# Side-chain replacements in a minibinder against a nuclear transport factor 2 family protein

The target, a nuclear transport factor 2 family protein from Sphingomonadaceae: MSIEDNKRMALELLQASAVHDGEKFDALLHPEATYWVIGKPHLFSYGGEQTREQIVAYMSSPSIFPGGVESTIGDITAEDDRVAVEVETKGTLPDGRVYTNVYHYLMKFRDGKIIRVKEYLDTQSAAEFFSK

The starting minibinder, 94 residues long: MEEVKKLLEKIKKKVSKNKKLKKLVEKLLEVVEEIESNSDTPEAFRLIIRFFRYFKEFQKDVIEEGADDEETAEIFAIIIMIAQIVLIKFLKKN

Co-folded model of the target and the binder:
Amino acid sequence: MSIEDNKRMALELLQASAVHDGEKFDALLHPEATYWVIGKPHLFSYGGEQTREQIVAYMSSPSIFPGGVESTIGDITAEDDRVAVEVETKGTLPDGRVYTNVYHYLMKFRDGKIIRVKEYLDTQSAAEFFSK
Amino acid sequence: MEEVKKLLEKIKKKVSKNKKLKKLVEKLLEVVEEIESNSDTPEAFRLIIRFFRYFKEFQKDVIEEGADDEETAEIFAIIIMIAQIVLIKFLKKN
């Protein structure tokens, strides 16, 4: 797989995540893939290691943001088997409340699939928004 | 899973005049029963993915049929509650 192929797949995973396209999300993952979100689980319930099944189930479920979230792709950096993507996200709840955050994703590739995702975000902002 | 069934019955009542949507809710109720019967097996994951696939089809069809914004919003709120209940029970299984 070329670095350009890896960049394309990284963006495809992020788009699938943004709209909760669980089938496409699942198809991009290596069978042994792992998914990690920054944060201590007792402080941010989504933080920590997720099983492949857990993250696929989540991405297969209906999004709380109708139609998904809006993503603005920032810088993309790639080297060897890794891609890093900066993303700004905006989601609007049905009641008009707006969620915004900034993310950094580090993805590793193996055998033409994404085998590891590390998701970094403002955990305080997320915890405050989703605790309401 | 009794909470999920009660919420699905509430949705079924709200869409009772739409044959297509009613059938989808009945299918969702059937899958919930299968998930309960298989909760401690690898089959549970596959059933949860199937449940969410039907759920998204239902959500899409409600939007396409949606002439009443208020009723549609109520149904969406219930859909999100059901999804969160299913995810919490599945994710807390470790």

The site centres on a target helix carrying Glu53 to Ser60 and the following loop, Ser61 to Ile64, with target His20 and Glu23 nearby. The binder meets it with helices 3 and 4. All structures and outcomes here are computed, so however plausible, they remain unmeasured predictions.

Each variant is built on and compared with the best design so far, called the reference. Residues belong to the binder unless marked as the target's.

1. The replacements are R53M and A83I, and the predicted hold on the target is far looser. In the reference, Arg53 forms a salt bridge with target Glu23, and Ala83 grazes target Pro62. The variant cannot be placed reliably on the target. Lost charge or crowding by isoleucine could be responsible.

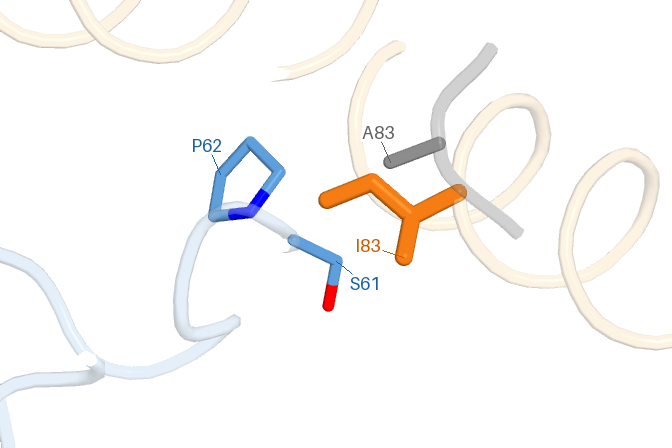
A83I beside target Ser61 and Pro62, with the old side chain gray, the new one orange and target residues blue. These views use one predicted model apiece and draw its polar contacts as dashes; some don't hold up in repeat predictions, and the text doesn't count them.

2. The I80V and F90D variant, set against the reference, is predicted to be a much weaker binder. Ile80 rests against target Pro62 and Ile64, while Phe90 has no lasting contact. No dependable binding arrangement emerges. Valine may fall short of this nonpolar patch, or aspartate may unsettle helix 4.

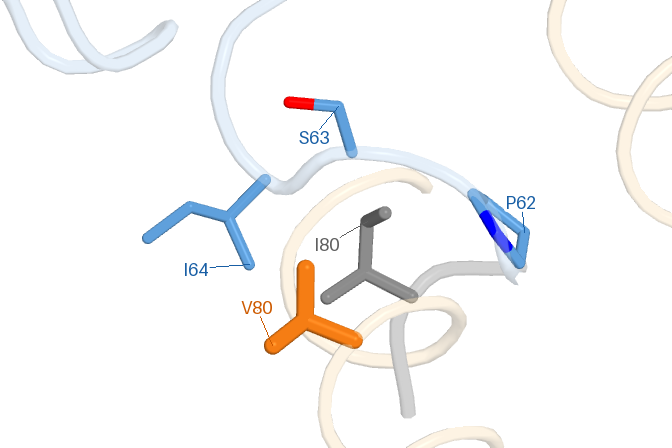
I80V beside target Pro62, Ser63 and Ile64.

3. With F45Y and I49L, computed binding improves, and the variant becomes the reference. Tyr45 keeps phenylalanine's contact with target Glu53, and Leu49 keeps isoleucine's with target Ala57. Both positions lose target Val56, and Leu91 stops packing against target Gln54, so these contacts do not explain the gain.

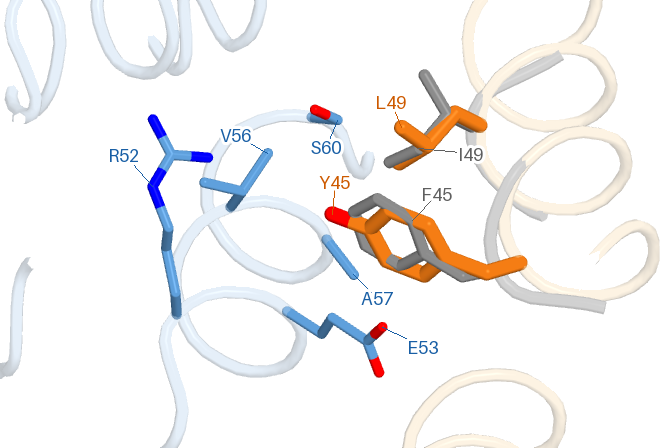
F45Y and I49L near target Glu53, Val56 and Ala57.

4. The S16K and L87M variant is expected to bind more weakly than the reference. Loop position 16 has no steady contact before or after, and Met87 meets target Ala57 and Tyr58 as leucine does. The contacts leave the loss unexplained, though flexible methionine may cost more to hold in place.

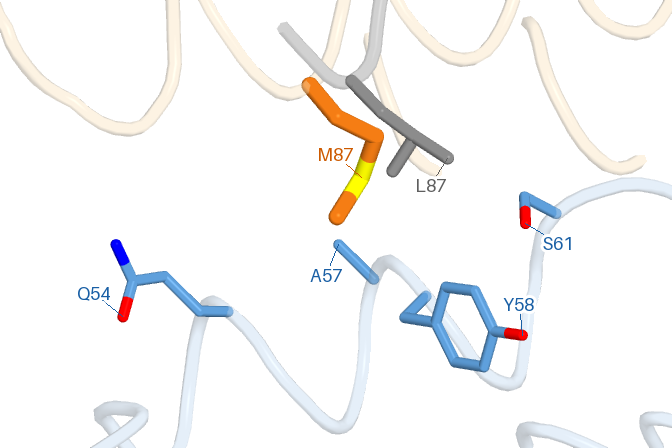
L87M near target Gln54, Ala57 and Tyr58.

5. The replacements are K56G and L87A, and the modelled hold is far looser. Lys56 hydrogen-bonds to the backbone of target His20 and Ser60 and lies along target Ser60 to Pro62. Leu87 covers target Ala57 and Tyr58. The variant's placement is uncertain, plausibly because both side chains are cut back and glycine also weakens helices.

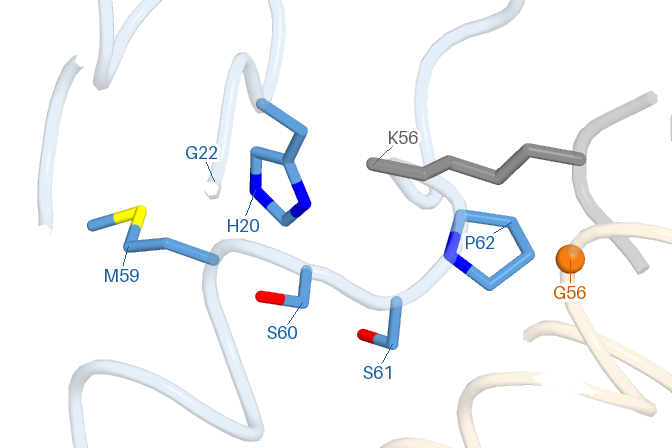
K56G near target His20 and Met59 to Pro62.

6. The F52R and L91F variant is a much weaker predicted binder than the reference. Phe52 spans target Ala57, Ser60, Ser61 and Pro62, while Leu91 touches target Ala57. No trustworthy complex results. Burying arginine's charge is a likely cost, although the larger Phe91 may contribute.

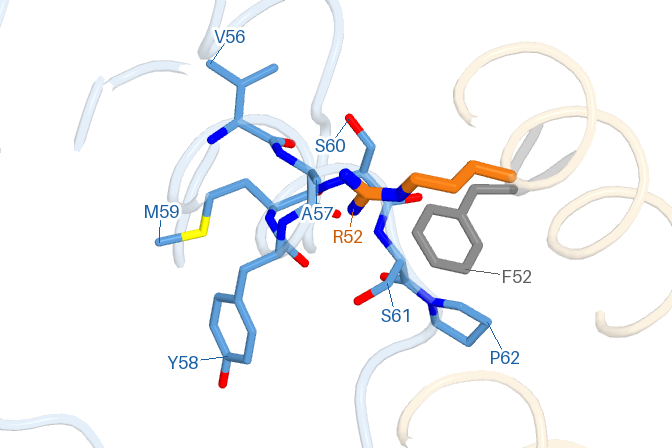
F52R, with the variant laid onto the earlier design's pose, beside target Val56 to Pro62.

7. With F52Q and R53Q, computed binding weakens greatly. The replacements remove the ring lying across target Ala57 and Ser60 to Pro62, and the charge paired with target Glu23. The new contacts cannot be assigned reliably, but polar glutamine probably substitutes poorly for the ring.

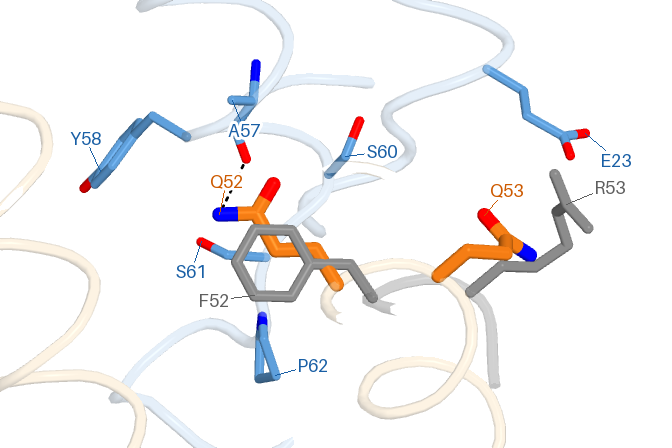
F52Q and R53Q near target Glu23, Ala57 and Ser60 to Pro62.

8. The I80Y and A83V variant is expected to bind more strongly, and both replacements carry forward. Tyr80 keeps target Ile64 but gives up target Pro62. Val83 reaches target Ser61 as well as the proline that alanine touches. Elsewhere, Gln84 gains a hydrogen bond to target Tyr46, Ala73 meets target Asp95, and Leu91 regains target Gln54. Helix 4 seems better seated, and the Arg53 salt bridge disappears, suggesting that it is dispensable.

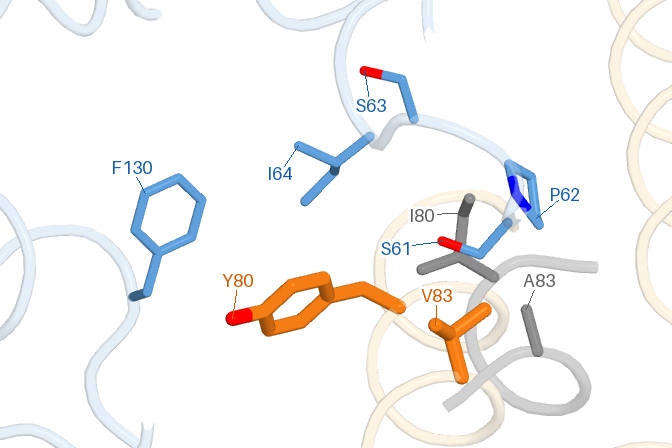
I80Y and A83V near target Ser61, Pro62, Ile64 and Phe130.

9. The replacements are Y80D and L87F, and the predicted hold is looser. Asp80 still touches target Ile64, putting a charge against a nonpolar side chain. Phe87 leaves target Ala57, keeps target Tyr58 and adds target Tyr46, Gln50 and Gln54. Neighbours gain contacts too, but Gln84 loses its hydrogen bond. A wider footprint need not mean a better fit.

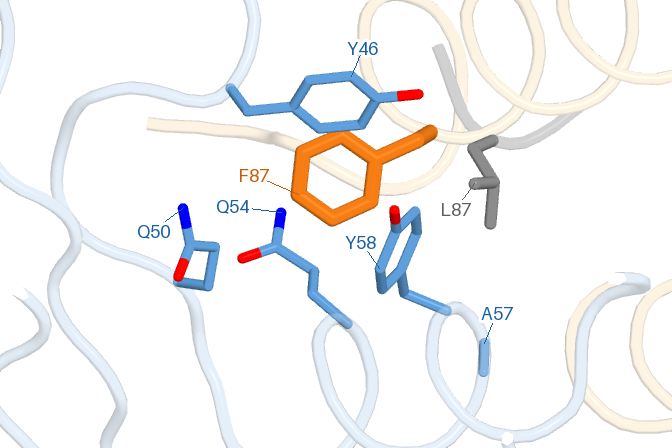
L87F among target Tyr46, Gln50, Gln54, Ala57 and Tyr58.

10. The F52Y and K92E variant is modelled as a much weaker binder than the reference. Tyr52 keeps phenylalanine's partners, and Glu92 loses only a faint touch on target Gln54, so the contacts hardly explain the drop. A buried hydroxyl or the charge reversal might.

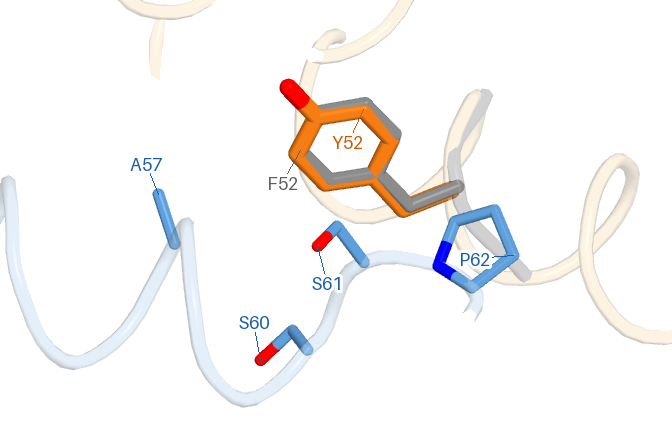
F52Y against target Ala57, Ser60, Ser61 and Pro62.

11. With T72R and L87Y, computed binding weakens greatly. Arg72 loses threonine's contact with target Pro94. Tyr87 shifts from target Ala57 toward target Tyr46 and Gln54, and hydrogen-bonds to target Gln50. Ile88 and Lys92 gain contacts, but Phe52 loses target Pro62 and Gln84 its hydrogen bond, perhaps because the larger ring displaces the binder.

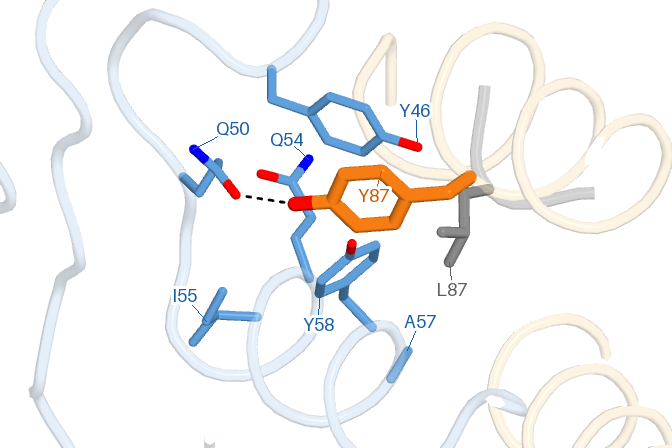
L87Y among target Tyr46, Gln50, Gln54 and Tyr58.

12. The L29E and L49I variant is expected to bind on par with the reference, which stays. Position 29, in helix 2, has no steady target contact either way. Ile49 meets target Ala57 as leucine does, although Tyr45 loses a hydrogen bond to the backbone of target Glu53. Either isomer appears acceptable.

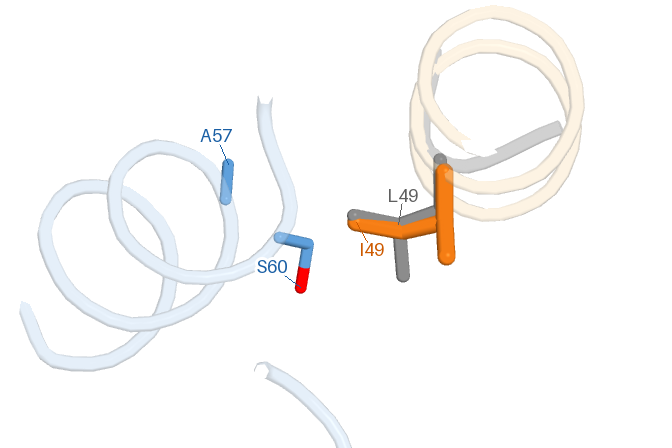
L49I beside target Ala57 and Ser60.

13. The replacements are T72N and V83M, and the modelled hold is far looser. Asn72 lets go of target Pro94. Met83 keeps valine's partners, target Ser61 and Pro62, but Gln84 no longer bonds to target Tyr46. Methionine may be too large here, as isoleucine may be in variant 1, though the loss at 72 could also matter.

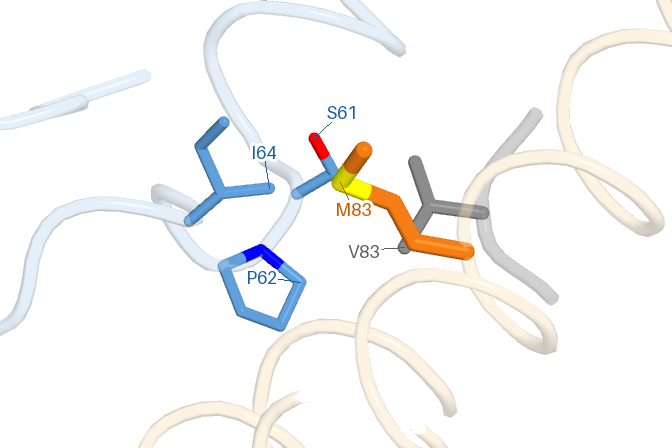
V83M beside target Ser61, Pro62 and Ile64.

14. The F52L and L91V variant is predicted to be a roughly equivalent binder, and the reference stays. Leu52 retains only target Ala57 and Ser61. Val91 trades a backbone hydrogen bond to target Gln54 for added packing on target Glu53 and Ala57. Lys56 shifts from target Ser60 and Ser61 toward target His20, and Arg53 touches target Glu23. Gains and losses may cancel.

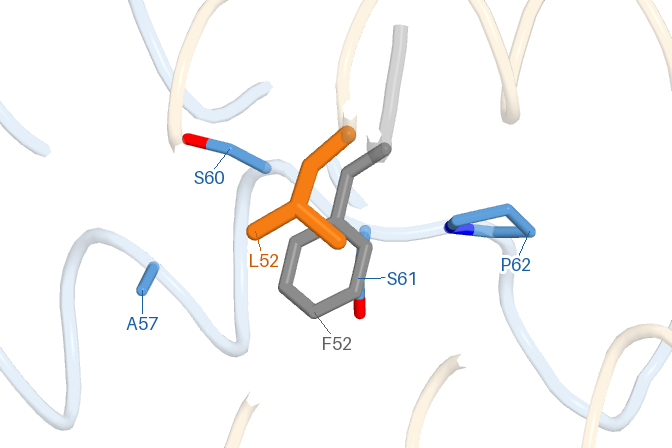
F52L near target Ala57, Ser60, Ser61 and Pro62.

15. With F76Y and L87N, computed binding weakens. Tyr76 keeps phenylalanine's contacts with target Pro66 and Pro94 and adds target Ile64. Asn87 only brushes target Gln54, Ala57 and Tyr58, making the loss of leucine's nonpolar packing the likelier cause.

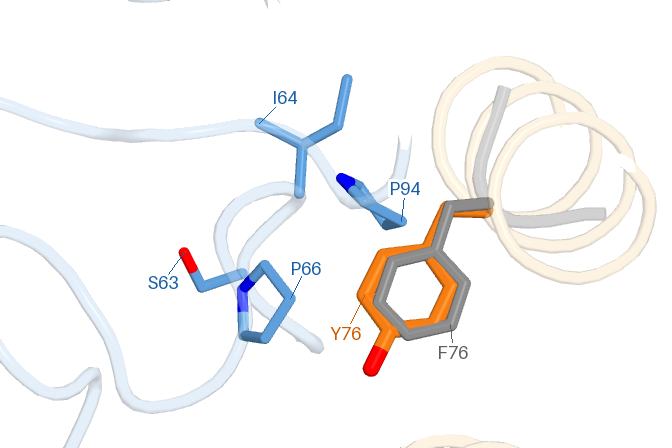
F76Y near target Ile64, Pro66 and Pro94.

16. The R53K and A73I variant is expected to bind more strongly and becomes the reference. Arg53 has no steady partner by now, and Lys53 just grazes target Glu23. Ile73 meets target Pro94 and Asp95 as alanine does, perhaps covering them more fully, but neither replacement is tested alone.

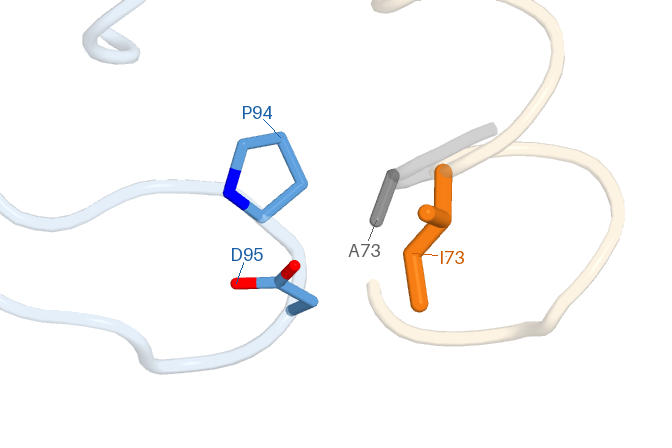
A73I beside target Pro94 and Asp95.

The best design is variant 16, carrying F45Y, I49L, R53K, A73I, I80Y and A83V. Its interface is modelled with confidence, and its predicted binding is far stronger than that of the starting design.

Its sequence: MEEVKKLLEKIKKKVSKNKKLKKLVEKLLEVVEEIESNSDTPEAYRLILRFFKYFKEFQKDVIEEGADDEETIEIFAIIYMIVQIVLIKFLKKN

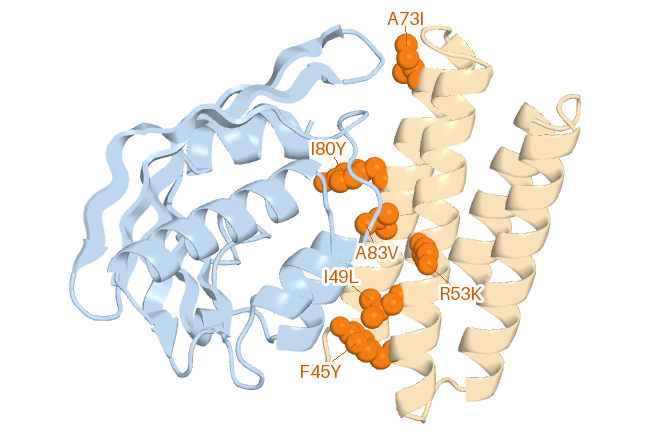
The final complex, with the target pale blue, the binder pale orange and side chains that differ from the start as orange spheres.

The predictions favor nonpolar cover over target Ala57, Tyr58 and Pro62. This comes from leucine or isoleucine at 49, Phe52 (or leucine, alongside L91V), Phe55, Ile79, a compact Val83 and Leu87. Ile63, Ile73 and Phe76 extend the cover to the patch formed by target Pro66, Pro94 and Asp95.

Around this core, they favor hydrogen-bonding side chains. Tyr45 reaches the backbone of target Glu53, Lys56 that of target His20 and Ser60, and Gln59 that of target Ser63, while Tyr80 and Gln84 bond to target Tyr46. A salt bridge to target Glu23 appears optional.

Because the replacements come in pairs, what to avoid is inferred. The predictions disfavor polar groups at 52, glycine at 56, giving up Thr72, valine or aspartate at 80, side chains larger than valine at 83, and every tested departure from leucine at 87.